# Shaping an antibody interface against a Providencia fimbrial operon regulator

The target is a fimbrial operon regulator from Providencia, or possibly one domain of it. The binding site combines a largely hydrophobic helical surface with more polar loops.

Target sequence: MKMANDNNINENSVVMRTAKYLRLSRVEKSLTGTDLGKLLNLSQQQISRYENGQSAISINSLEAYLKVLGKNWMDYFDSVILGNEN

Starting antibody Fv: VH: QVQLQQSGPRLVRPSQTLSLTCAISGDSISGLFTFWSWIRQSPSRGLEWLGRTYYIEGWRNDYAVSVKSRITVNPDTSRNQFTLQLNSVTPEDTALYYCARFAYDIESEEPEFHVYWGQGTLVTVSS VL: QSALTQPASVSGSPGQSITISCTGTSSDFGSNDYVNWYQQHPDKAPKVLLYEVSSRASGVSSRFSGSKSGNTASLTISGLQAEDQADYHCSSRANNKELVFGGGTKLTVL

This is the structural model for those sequences.
């Protein structure tokens, strides 16, 4: 699913691709942003900022996010960095 | 600052193995989101990606189909370097060989993509 | 095994805008946008200008811009300067996960 506004900066940036991946992975687990926030000790607003590409995410936070969503680094790399189409 | 220093022979005989080394300073070869590649350039073929090595839950390799049966790219974490071995070379393997570091910085608010190149090694395959 | 197609040469005068095309097959571009552009001066290694179609690398002038439509990517250089005289290469990530390069374009500034 595309993030909000196509008139903004490059929608294919790593930040935007990461945001989309995290949101889709959360939806796949049937978790609300509030549910995921509780699991990660983050506010729903911070979850929203990550998933809309409005905040950069540290490697440690990204790893925790992926772990809660049942994803490993290879899953992330294949989808976001290496551009693997399934 | 990251620097890549290449070494290896500049003349190789047909049927032999071409071996090159890329020594890395200013970064660890085991870095996440970092890809260590070999690329060659010739007047007739332009730039040609050969393969890469990278660490994601273990060491991994990707190789170009055109050389997959002949190529090996190996990391050496103790010396912070990586190597190219290309077996059974022919004169068509004559080229300027580069090692390169492809890296994403995802921790900044404006993630960036960086490519650092070695100085290049012109390898001639000739009898 | 497909190479990306670029014009062999392009020329322009200082101050003009020029565009270099890079055309491939759908398998060369896939449904992703991993098109990069590199500048290479004589006897130097290539230097990334643009990545992911239109994102500028650190320190690259806003005179350089990129776009993609279908299977054709474009590099546009505005306000052409003598120092822009170089070879320009496009690359993409093909469906088989290989990096593929265009044949290169020699830009001459007259």
């Amino acid at each position: 699913m595309k993030m909000a506004n196509d008139n903004n900066i490059n929608e294919n940036s790593v930040v935007m691709r990461t945001a989309k991946y995290l949101r889709l992975s959360r939806v796949e687990k049937s978790l609300t942003g509030t549910d995921l926030g509780k699991l990660l000790n983050l506010s729903q607003q911070q979850i929203s900022r990550y998933e809309n590409g409005q905040s950069a995410i540290s490697i440690n936070s990204l790893e925790a996010y992926l772990k809660v969503l049942g994803k490993n680094w290879m899953d992330y790399f294949d989808s976001v960095i290496l551009g693997n189409e399934n | 600052q990251v620097q890549l220093q290449q070494s290896g022979p500049r003349l190789v005989r047909p049927s032999q193995t071409l071996s090159l080394t890329c020594a890395i300073s200013g970064d660890s070869i085991s870095g996440l989101f970092t890809f260590w590649s070999w690329i060659r350039q010739s007047p007739s073929r332009g730039l040609e990606w050969l393969g890469r090595t990278y660490y994601i839950e273990g060491w991994r390799n990707d190789y170009a189909v055109s050389v997959k049966s002949r190529i090996t790219v190996n990391p050496d974490t103790s010396r912070n370097q990586f190597t190219l071995q290309l077996n059974s070379v022919t004169p068509e393997d004559t080229a300027l060989y580069y090692c390169a570091r492809f890296a994403y910085d995802i921790e900044s608010e404006e993630p960036e993509f960086h490519v650092y190149w070695g100085q290049g090694t012109l390898v001639t395959v000739s009898s | 095994q497909s190479a990306l197609t670029q014009p062999a040469s392009v020329s322009g005068s200082p101050g003009q805008s020029i565009t270099i095309s890079c055309t491939g097959t759908s398998s060369d571009f896939g449904s992703n946008d991993y098109v990069n552009w590199y500048q290479q001066h004589p006897d130097k290694a290539p230097k990334v200008l643009l990545y992911e179609v239109s994102s500028r690398a650190s320190g690259v002038s806003s005179r350089f811009s990129g776009s993609k439509s279908g299977n054709t990517a474009s590099l546009t250089i505005s306000g052409l300067q003598a120092e822009d005289q170089a070879d320009y290469h496009c690359s993409s990530r093909a469906n088989n996960k290989e990096l593929v390069f265009g044949g290169g374009t020699k830009l001459t500034v007259l």

Every effect on binding described here comes from computation rather than experiment, as does every structure. Antibody residues carry H: or L: for the heavy or light chain and are numbered sequentially along each chain; target residues have no prefix.

At the start, CDR-H1 and CDR-H2 cover the helical surface around W73 and F77, while CDR-H3 reaches V14, V15 and I59. The light chain meets N10, N12, R17 and the loop from L82 to E85. Each design is built on, and compared with, the best so far, called the current lead.

## H:L32→A

With H:L32→A, the design ranks worse than the starting antibody. This CDR-H1 leucine rests against W73 and F77. Alanine is probably too short to cover those rings, although the variant cannot be placed reliably enough to confirm that. Leucine stays.

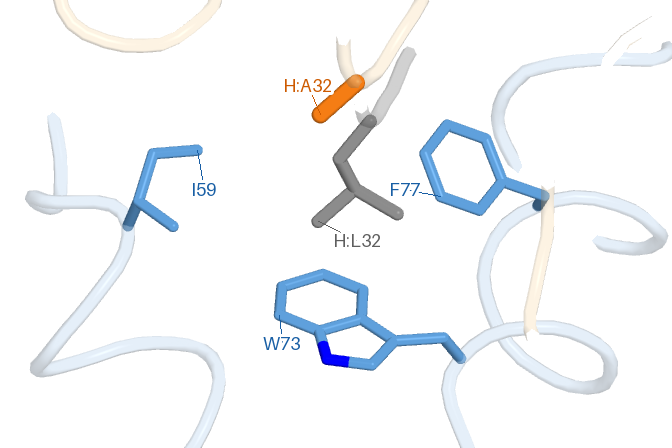
H:L32→A near I59, W73 and F77, with the old side chain in gray, the new one in orange and target residues in blue. Here and below, any dashes link polar atoms that lie close in one sampled model; the description keeps to bonds found in a majority of the models.

## H:F33→V/H:E57→S

Predicted affinity decreases with H:F33→V/H:E57→S. In CDR-H1, H:F33 nestles among I59, W73, Y76, F77 and I81. In CDR-H2, H:E57 touches N72 and W73 and hydrogen-bonds to the W73 backbone. The variant's binding geometry is uncertain. Valine may underfill the aromatic cluster, but its effect cannot be separated from that of serine, and neither is kept.

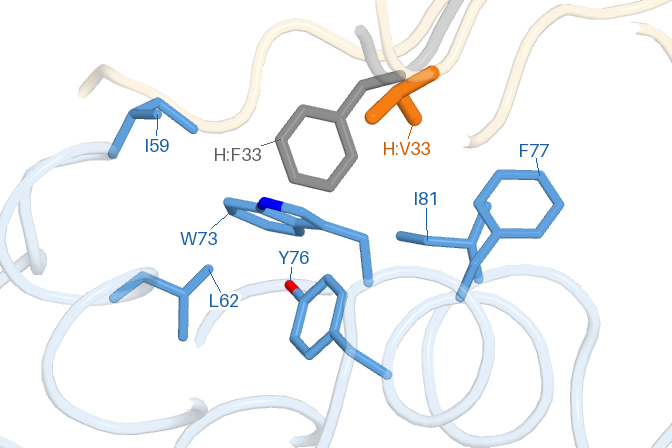
H:F33→V among I59, W73, Y76, F77 and I81.

## L:Y34→L/L:N95→K

The pair L:Y34→L/L:N95→K ranks better and becomes the current lead. The CDR-L1 tyrosine lies against R17 and G83 and hydrogen-bonds to the backbone of V80 and G83; leucine retains only the R17 contact. In CDR-L3, lysine reaches E85, whereas asparagine has no consistent partner.

Elsewhere, L:N32 meets R17 and L:E52 settles against N12 and S13, while H:F33 loses W73 and H:E107 loses S58. A positive charge near E85 may help, as may the resettled light chain, so the credit belongs to the pair.

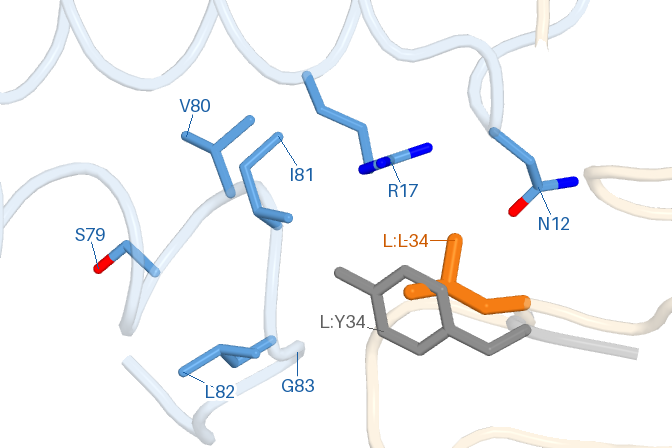
L:Y34→L with N12, R17 and the stretch from S79 to G83.

## H:Y104→D

H:Y104→D ranks far worse and is dropped. The CDR-H3 tyrosine spans V14 and I81, both nonpolar. No dependable arrangement emerges for the aspartate variant, but a short, charged side chain would be expected to cover them poorly and be costly to bury.

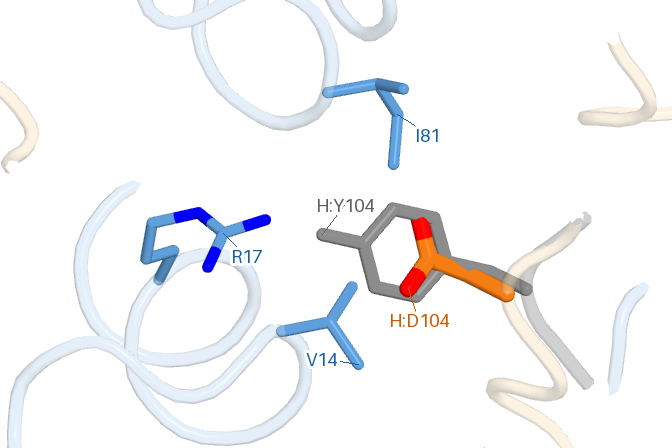
H:Y104→D beside V14, R17 and I81.

## L:R93→I

Predicted affinity increases with L:R93→I, which joins the current lead. Arginine at this CDR-L3 position only grazes L82, whereas isoleucine sits against it. H:F33 regains W73, H:Y54 meets F77 and H:E109 forms a backbone hydrogen bond with M1. Meanwhile, H:L32 loses F77 and H:E107 loses its bond to the I59 backbone. The benefit may come from closer packing, or simply from removing a long, charged group beside L82.

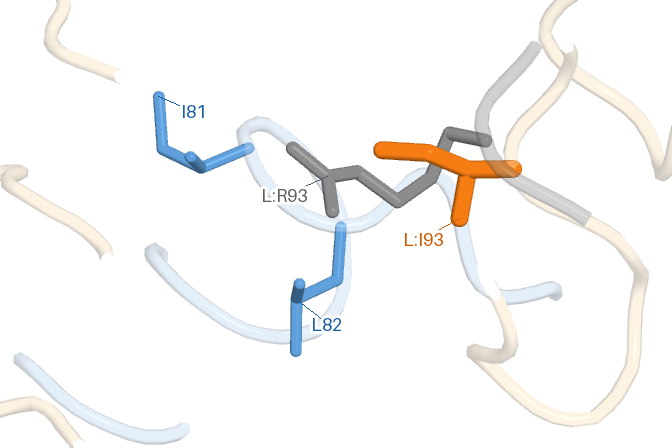
L:R93→I next to I81 and L82.

## H:E107→Y/L:L34→Y

Combining H:E107→Y/L:L34→Y brings a large decrease in predicted affinity. In CDR-H3, tyrosine contacts I59 just as glutamate does. The restored L:Y34 recovers its bonds to the V80 and G83 backbone and touches R17, I81 and L82.

However, hydrogen bonds disappear between H:Y104 and R17, L:N32 and N12, and L:S54 and N10. The added bulk may disturb this polar network, though either change could be responsible. Both are discarded.

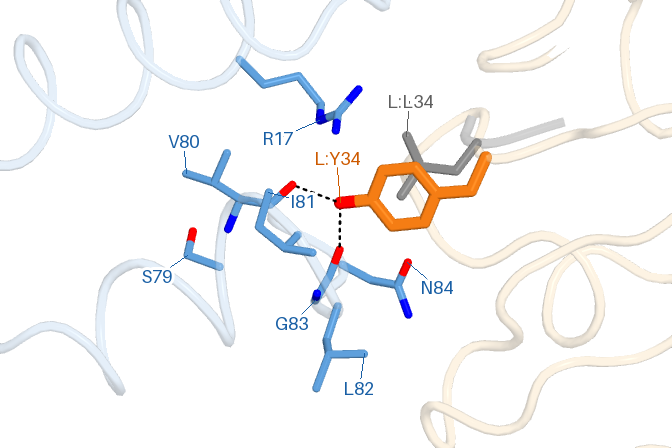
L:L34→Y with R17 and the stretch from S79 to N84.

## H:E57→R/L:E52→L

The design carrying H:E57→R/L:E52→L ranks far worse. In the current lead, H:E57 contacts W73 and bonds to its backbone. L:E52, in CDR-L2, forms a salt bridge with R17, hydrogen-bonds with N10 and the V14 backbone, and lies along N12 and S13. Leucine cannot supply the salt bridge, which is a plausible cause, but the modelled complex is unreliable and the arginine may contribute. Both glutamates remain.

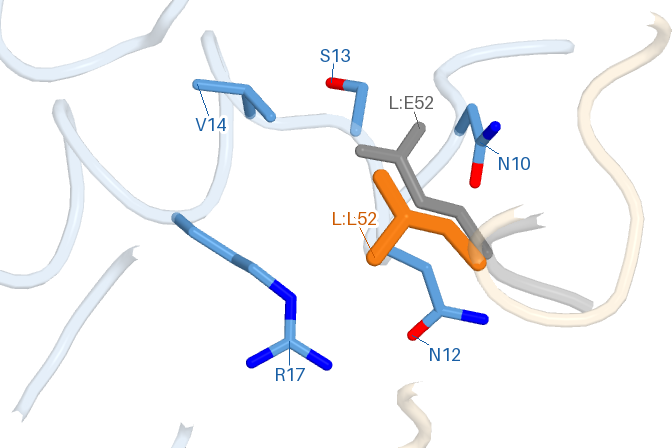
L:E52→L surrounded by N10, N12, S13, V14 and R17.

## L:S55→L

On its own, L:S55→L sharply decreases predicted affinity. The CDR-L2 serine hydrogen-bonds to N10, while leucine can only lean against it. H:Y104 also loses its bond to R17, L:L34 leaves R17 and L:E52 leaves N12. A small polar side chain seems to let this whole region fit together, and serine is retained.

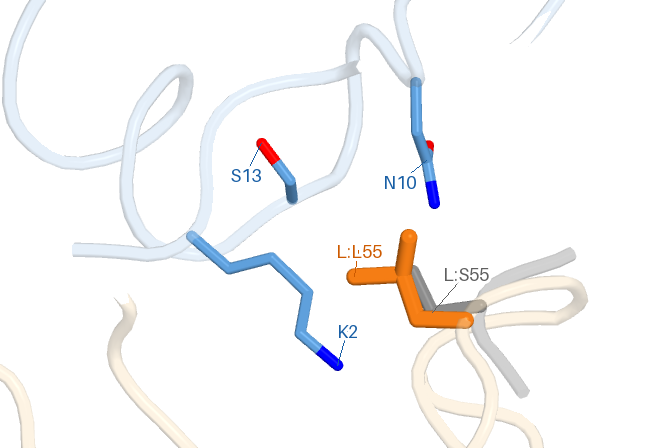
L:S55→L near K2, N10 and S13.

## H:F35→I/L:D33→T

H:F35→I/L:D33→T ranks better, and both changes are carried forward. In CDR-H1, phenylalanine touches F77, I81 and L82, while isoleucine keeps only F77. In CDR-L1, aspartate's glancing contact with N12 gives way to threonine resting on N84.

L:K97 gains a hydrogen bond to the D78 backbone, although H:E109 releases M1 and L:N32 releases N12 and R17. Together the changes may seat the antibody better against the target's C-terminal stretch, but the contacts offer no clear explanation.

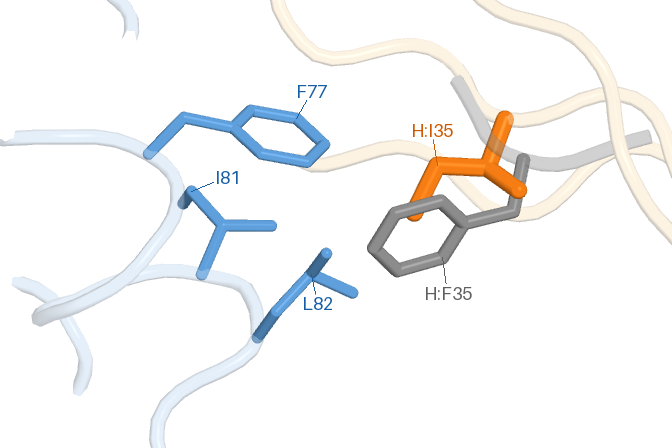
H:F35→I beside F77, I81 and L82.

## H:E57→Y

Predicted affinity is essentially unchanged by H:E57→Y, so the current lead stands. Glutamate now simply rests on W73. Tyrosine keeps that contact, adds N72 and bonds to the W73 backbone, while H:F33 loses F77. The local gains may be offset by that loss.

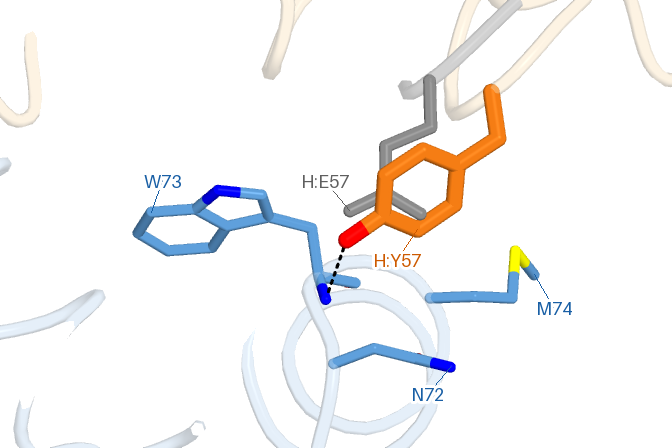
H:E57→Y alongside N72, W73 and M74.

## H:E110→P

H:E110→P ranks about level with the current lead and is not adopted. Neither residue at this CDR-H3 position engages the target consistently, which probably explains the tolerance. Nearby, H:E107 bonds to the I59 backbone and H:E109 touches M1, while H:F33 slips off F77.

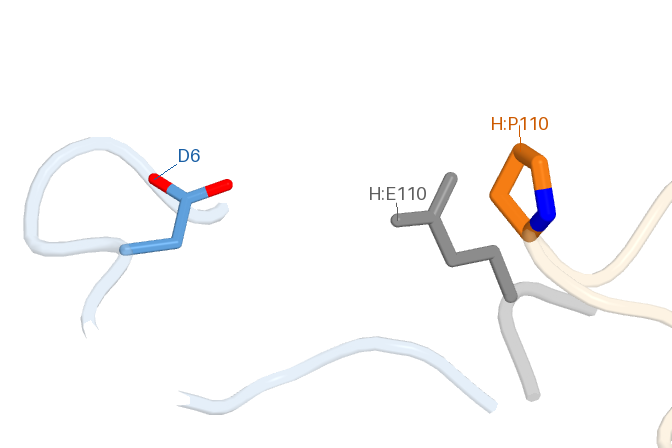
H:E110→P shown with D6.

## H:Y104→E/H:E107→K

Predicted affinity decreases steeply with H:Y104→E/H:E107→K, and the pair is set aside. Glutamate keeps V14 and forms a salt bridge with R17, but gives up tyrosine's contact with I81. Lysine still lies against I59. L:K97 loses its bond to D78, while contacts appear between H:I106 and Y76, L:S31 and G83, and L:T33 and N12.

Alongside the aspartate result, this suggests that an acid cannot replace the ring of H:Y104, even with a salt bridge available. The charge reversal at H:E107 may add to the cost.

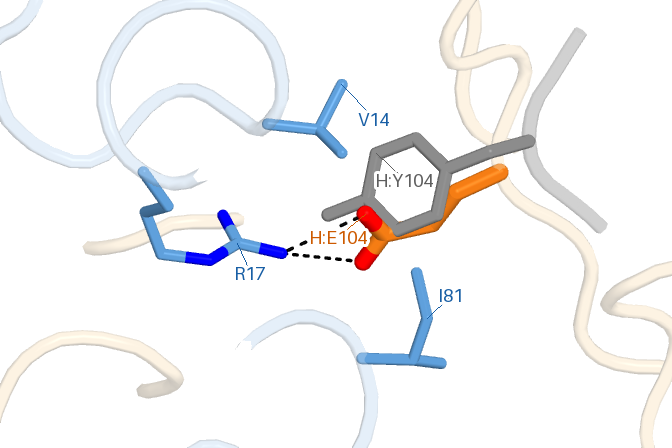
H:Y104→E with V14, R17 and I81.

## H:R60→T/H:E107→D

The ranking holds roughly steady with H:R60→T/H:E107→D. In CDR-H2, threonine gives up arginine's contact with M74. In CDR-H3, aspartate keeps the I59 contact and adds a bond to its backbone. Either both changes are mild or their effects cancel, and neither is taken forward.

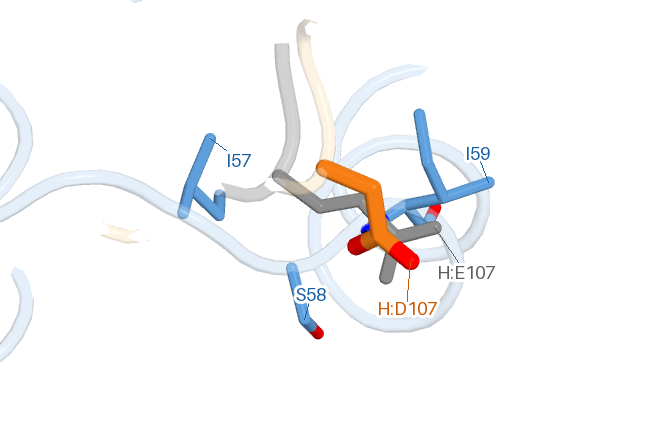
H:E107→D next to I57, S58 and I59.

## H:Y54→K

H:Y54→K ranks worse. The CDR-H2 tyrosine covers M74 and F77, whereas lysine reaches only F77. H:F33 also loses F77, and L:K97 its bond to D78. A broad ring probably suits this nonpolar surface better than a flexible, charged chain, and tyrosine stays.

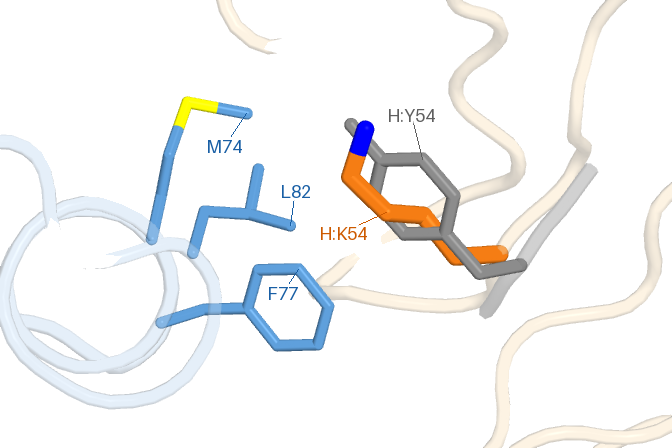
H:Y54→K near M74, F77 and L82.

## L:K95→R

L:K95→R leaves predicted affinity about where it is. Lysine now only brushes N84 and E85, and arginine does likewise while extending to N86. At such a loose edge the two positive side chains appear interchangeable. The current lead keeps lysine.

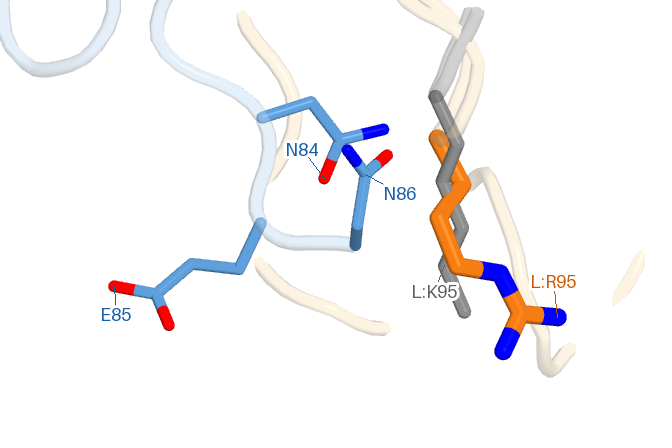
L:K95→R alongside N84, E85 and N86.

## L:I93→N

With L:I93→N, the design ranks much the same, and isoleucine remains. In the current lead, the isoleucine backbone hydrogen-bonds to N84. Asparagine bonds to the G83 backbone instead, and L:K97 loses its bond to D78. Since a polar residue serves about as well, the earlier gain here may owe more to removing arginine than to adding hydrophobic surface.

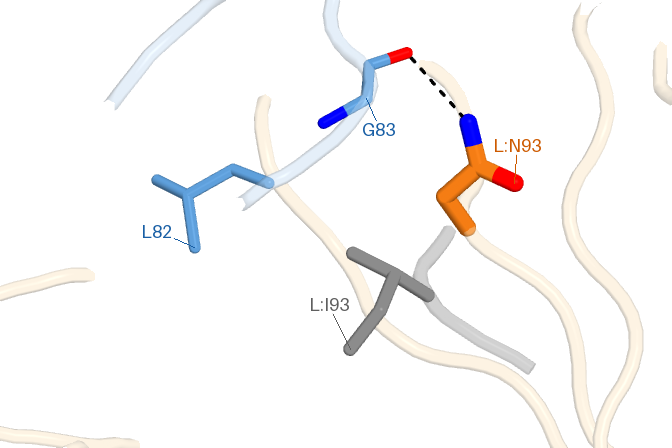
L:I93→N beside L82 and G83.

## H:R52→K/H:E57→I

The CDR-H2 pair H:R52→K/H:E57→I ranks far worse and is not kept. Arginine lies against L82, which lysine scarcely reaches. Isoleucine preserves the W73 contact and adds N72, while L:K97 trades its D78 bond for contact with N84. Looser packing at L82 may matter, but these modest shifts do not account for so large a drop.

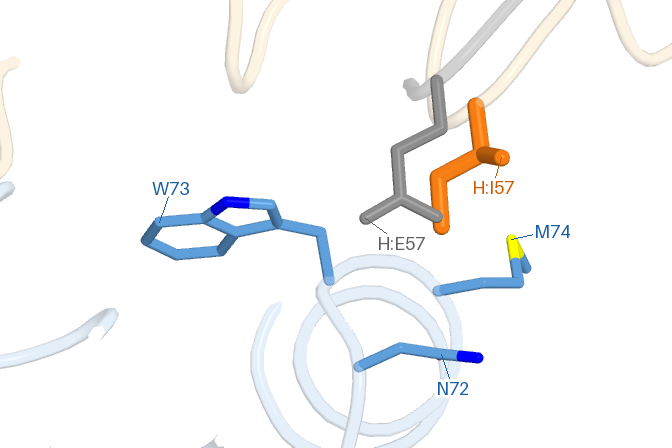
H:E57→I with N72, W73 and M74.

## The resulting antibody

The best design overall carries H:F35→I/L:D33→T/L:Y34→L/L:R93→I/L:N95→K. It ranks far better than the start, and its interface is predicted with confidence.

Final sequence: VH: QVQLQQSGPRLVRPSQTLSLTCAISGDSISGLFTIWSWIRQSPSRGLEWLGRTYYIEGWRNDYAVSVKSRITVNPDTSRNQFTLQLNSVTPEDTALYYCARFAYDIESEEPEFHVYWGQGTLVTVSS VL: QSALTQPASVSGSPGQSITISCTGTSSDFGSNTLVNWYQQHPDKAPKVLLYEVSSRASGVSSRFSGSKSGNTASLTISGLQAEDQADYHCSSIAKNKELVFGGGTKLTVL

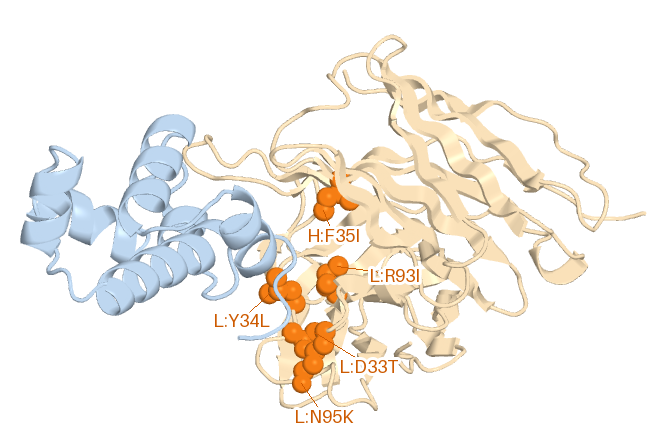
The whole final complex, with the target in pale blue, the antibody in pale orange and side chains that differ from the start as orange spheres.

## What this target wants from a binder

The predictions favor substantial hydrophobic or aromatic side chains over the helices. H:L32, H:F33 and H:Y54 cover the patch formed by I59, W73, M74, Y76 and F77, while H:Y104 spans V14 and I81. Single changes support H:L32, H:Y54 and especially H:Y104; the case for H:F33 rests on its contacts and a paired change. H:I56, H:I106 and H:P111 add nonpolar contacts but are untested.

Around N10 and R17, the models favor polar partners: a small hydrogen-bonding residue at L:S55 and, on paired evidence, an acid at L:E52. Paired changes also point toward arginine at H:R52, leucine at L:L34, and H:I35 together with L:T33. There is more freedom at L:I93, which accepts asparagine, at L:K95, which accepts arginine, and at H:E57 and H:E110, which accept tyrosine and proline respectively.

The predictions argue against trimming H:L32 to alanine, replacing the ring of H:Y54 or H:Y104 with a charged side chain, crowding N10 with a bulky nonpolar group, or restoring arginine at L:I93. They favor preserving the surrounding fit over adding a hydrogen bond or salt bridge at its expense.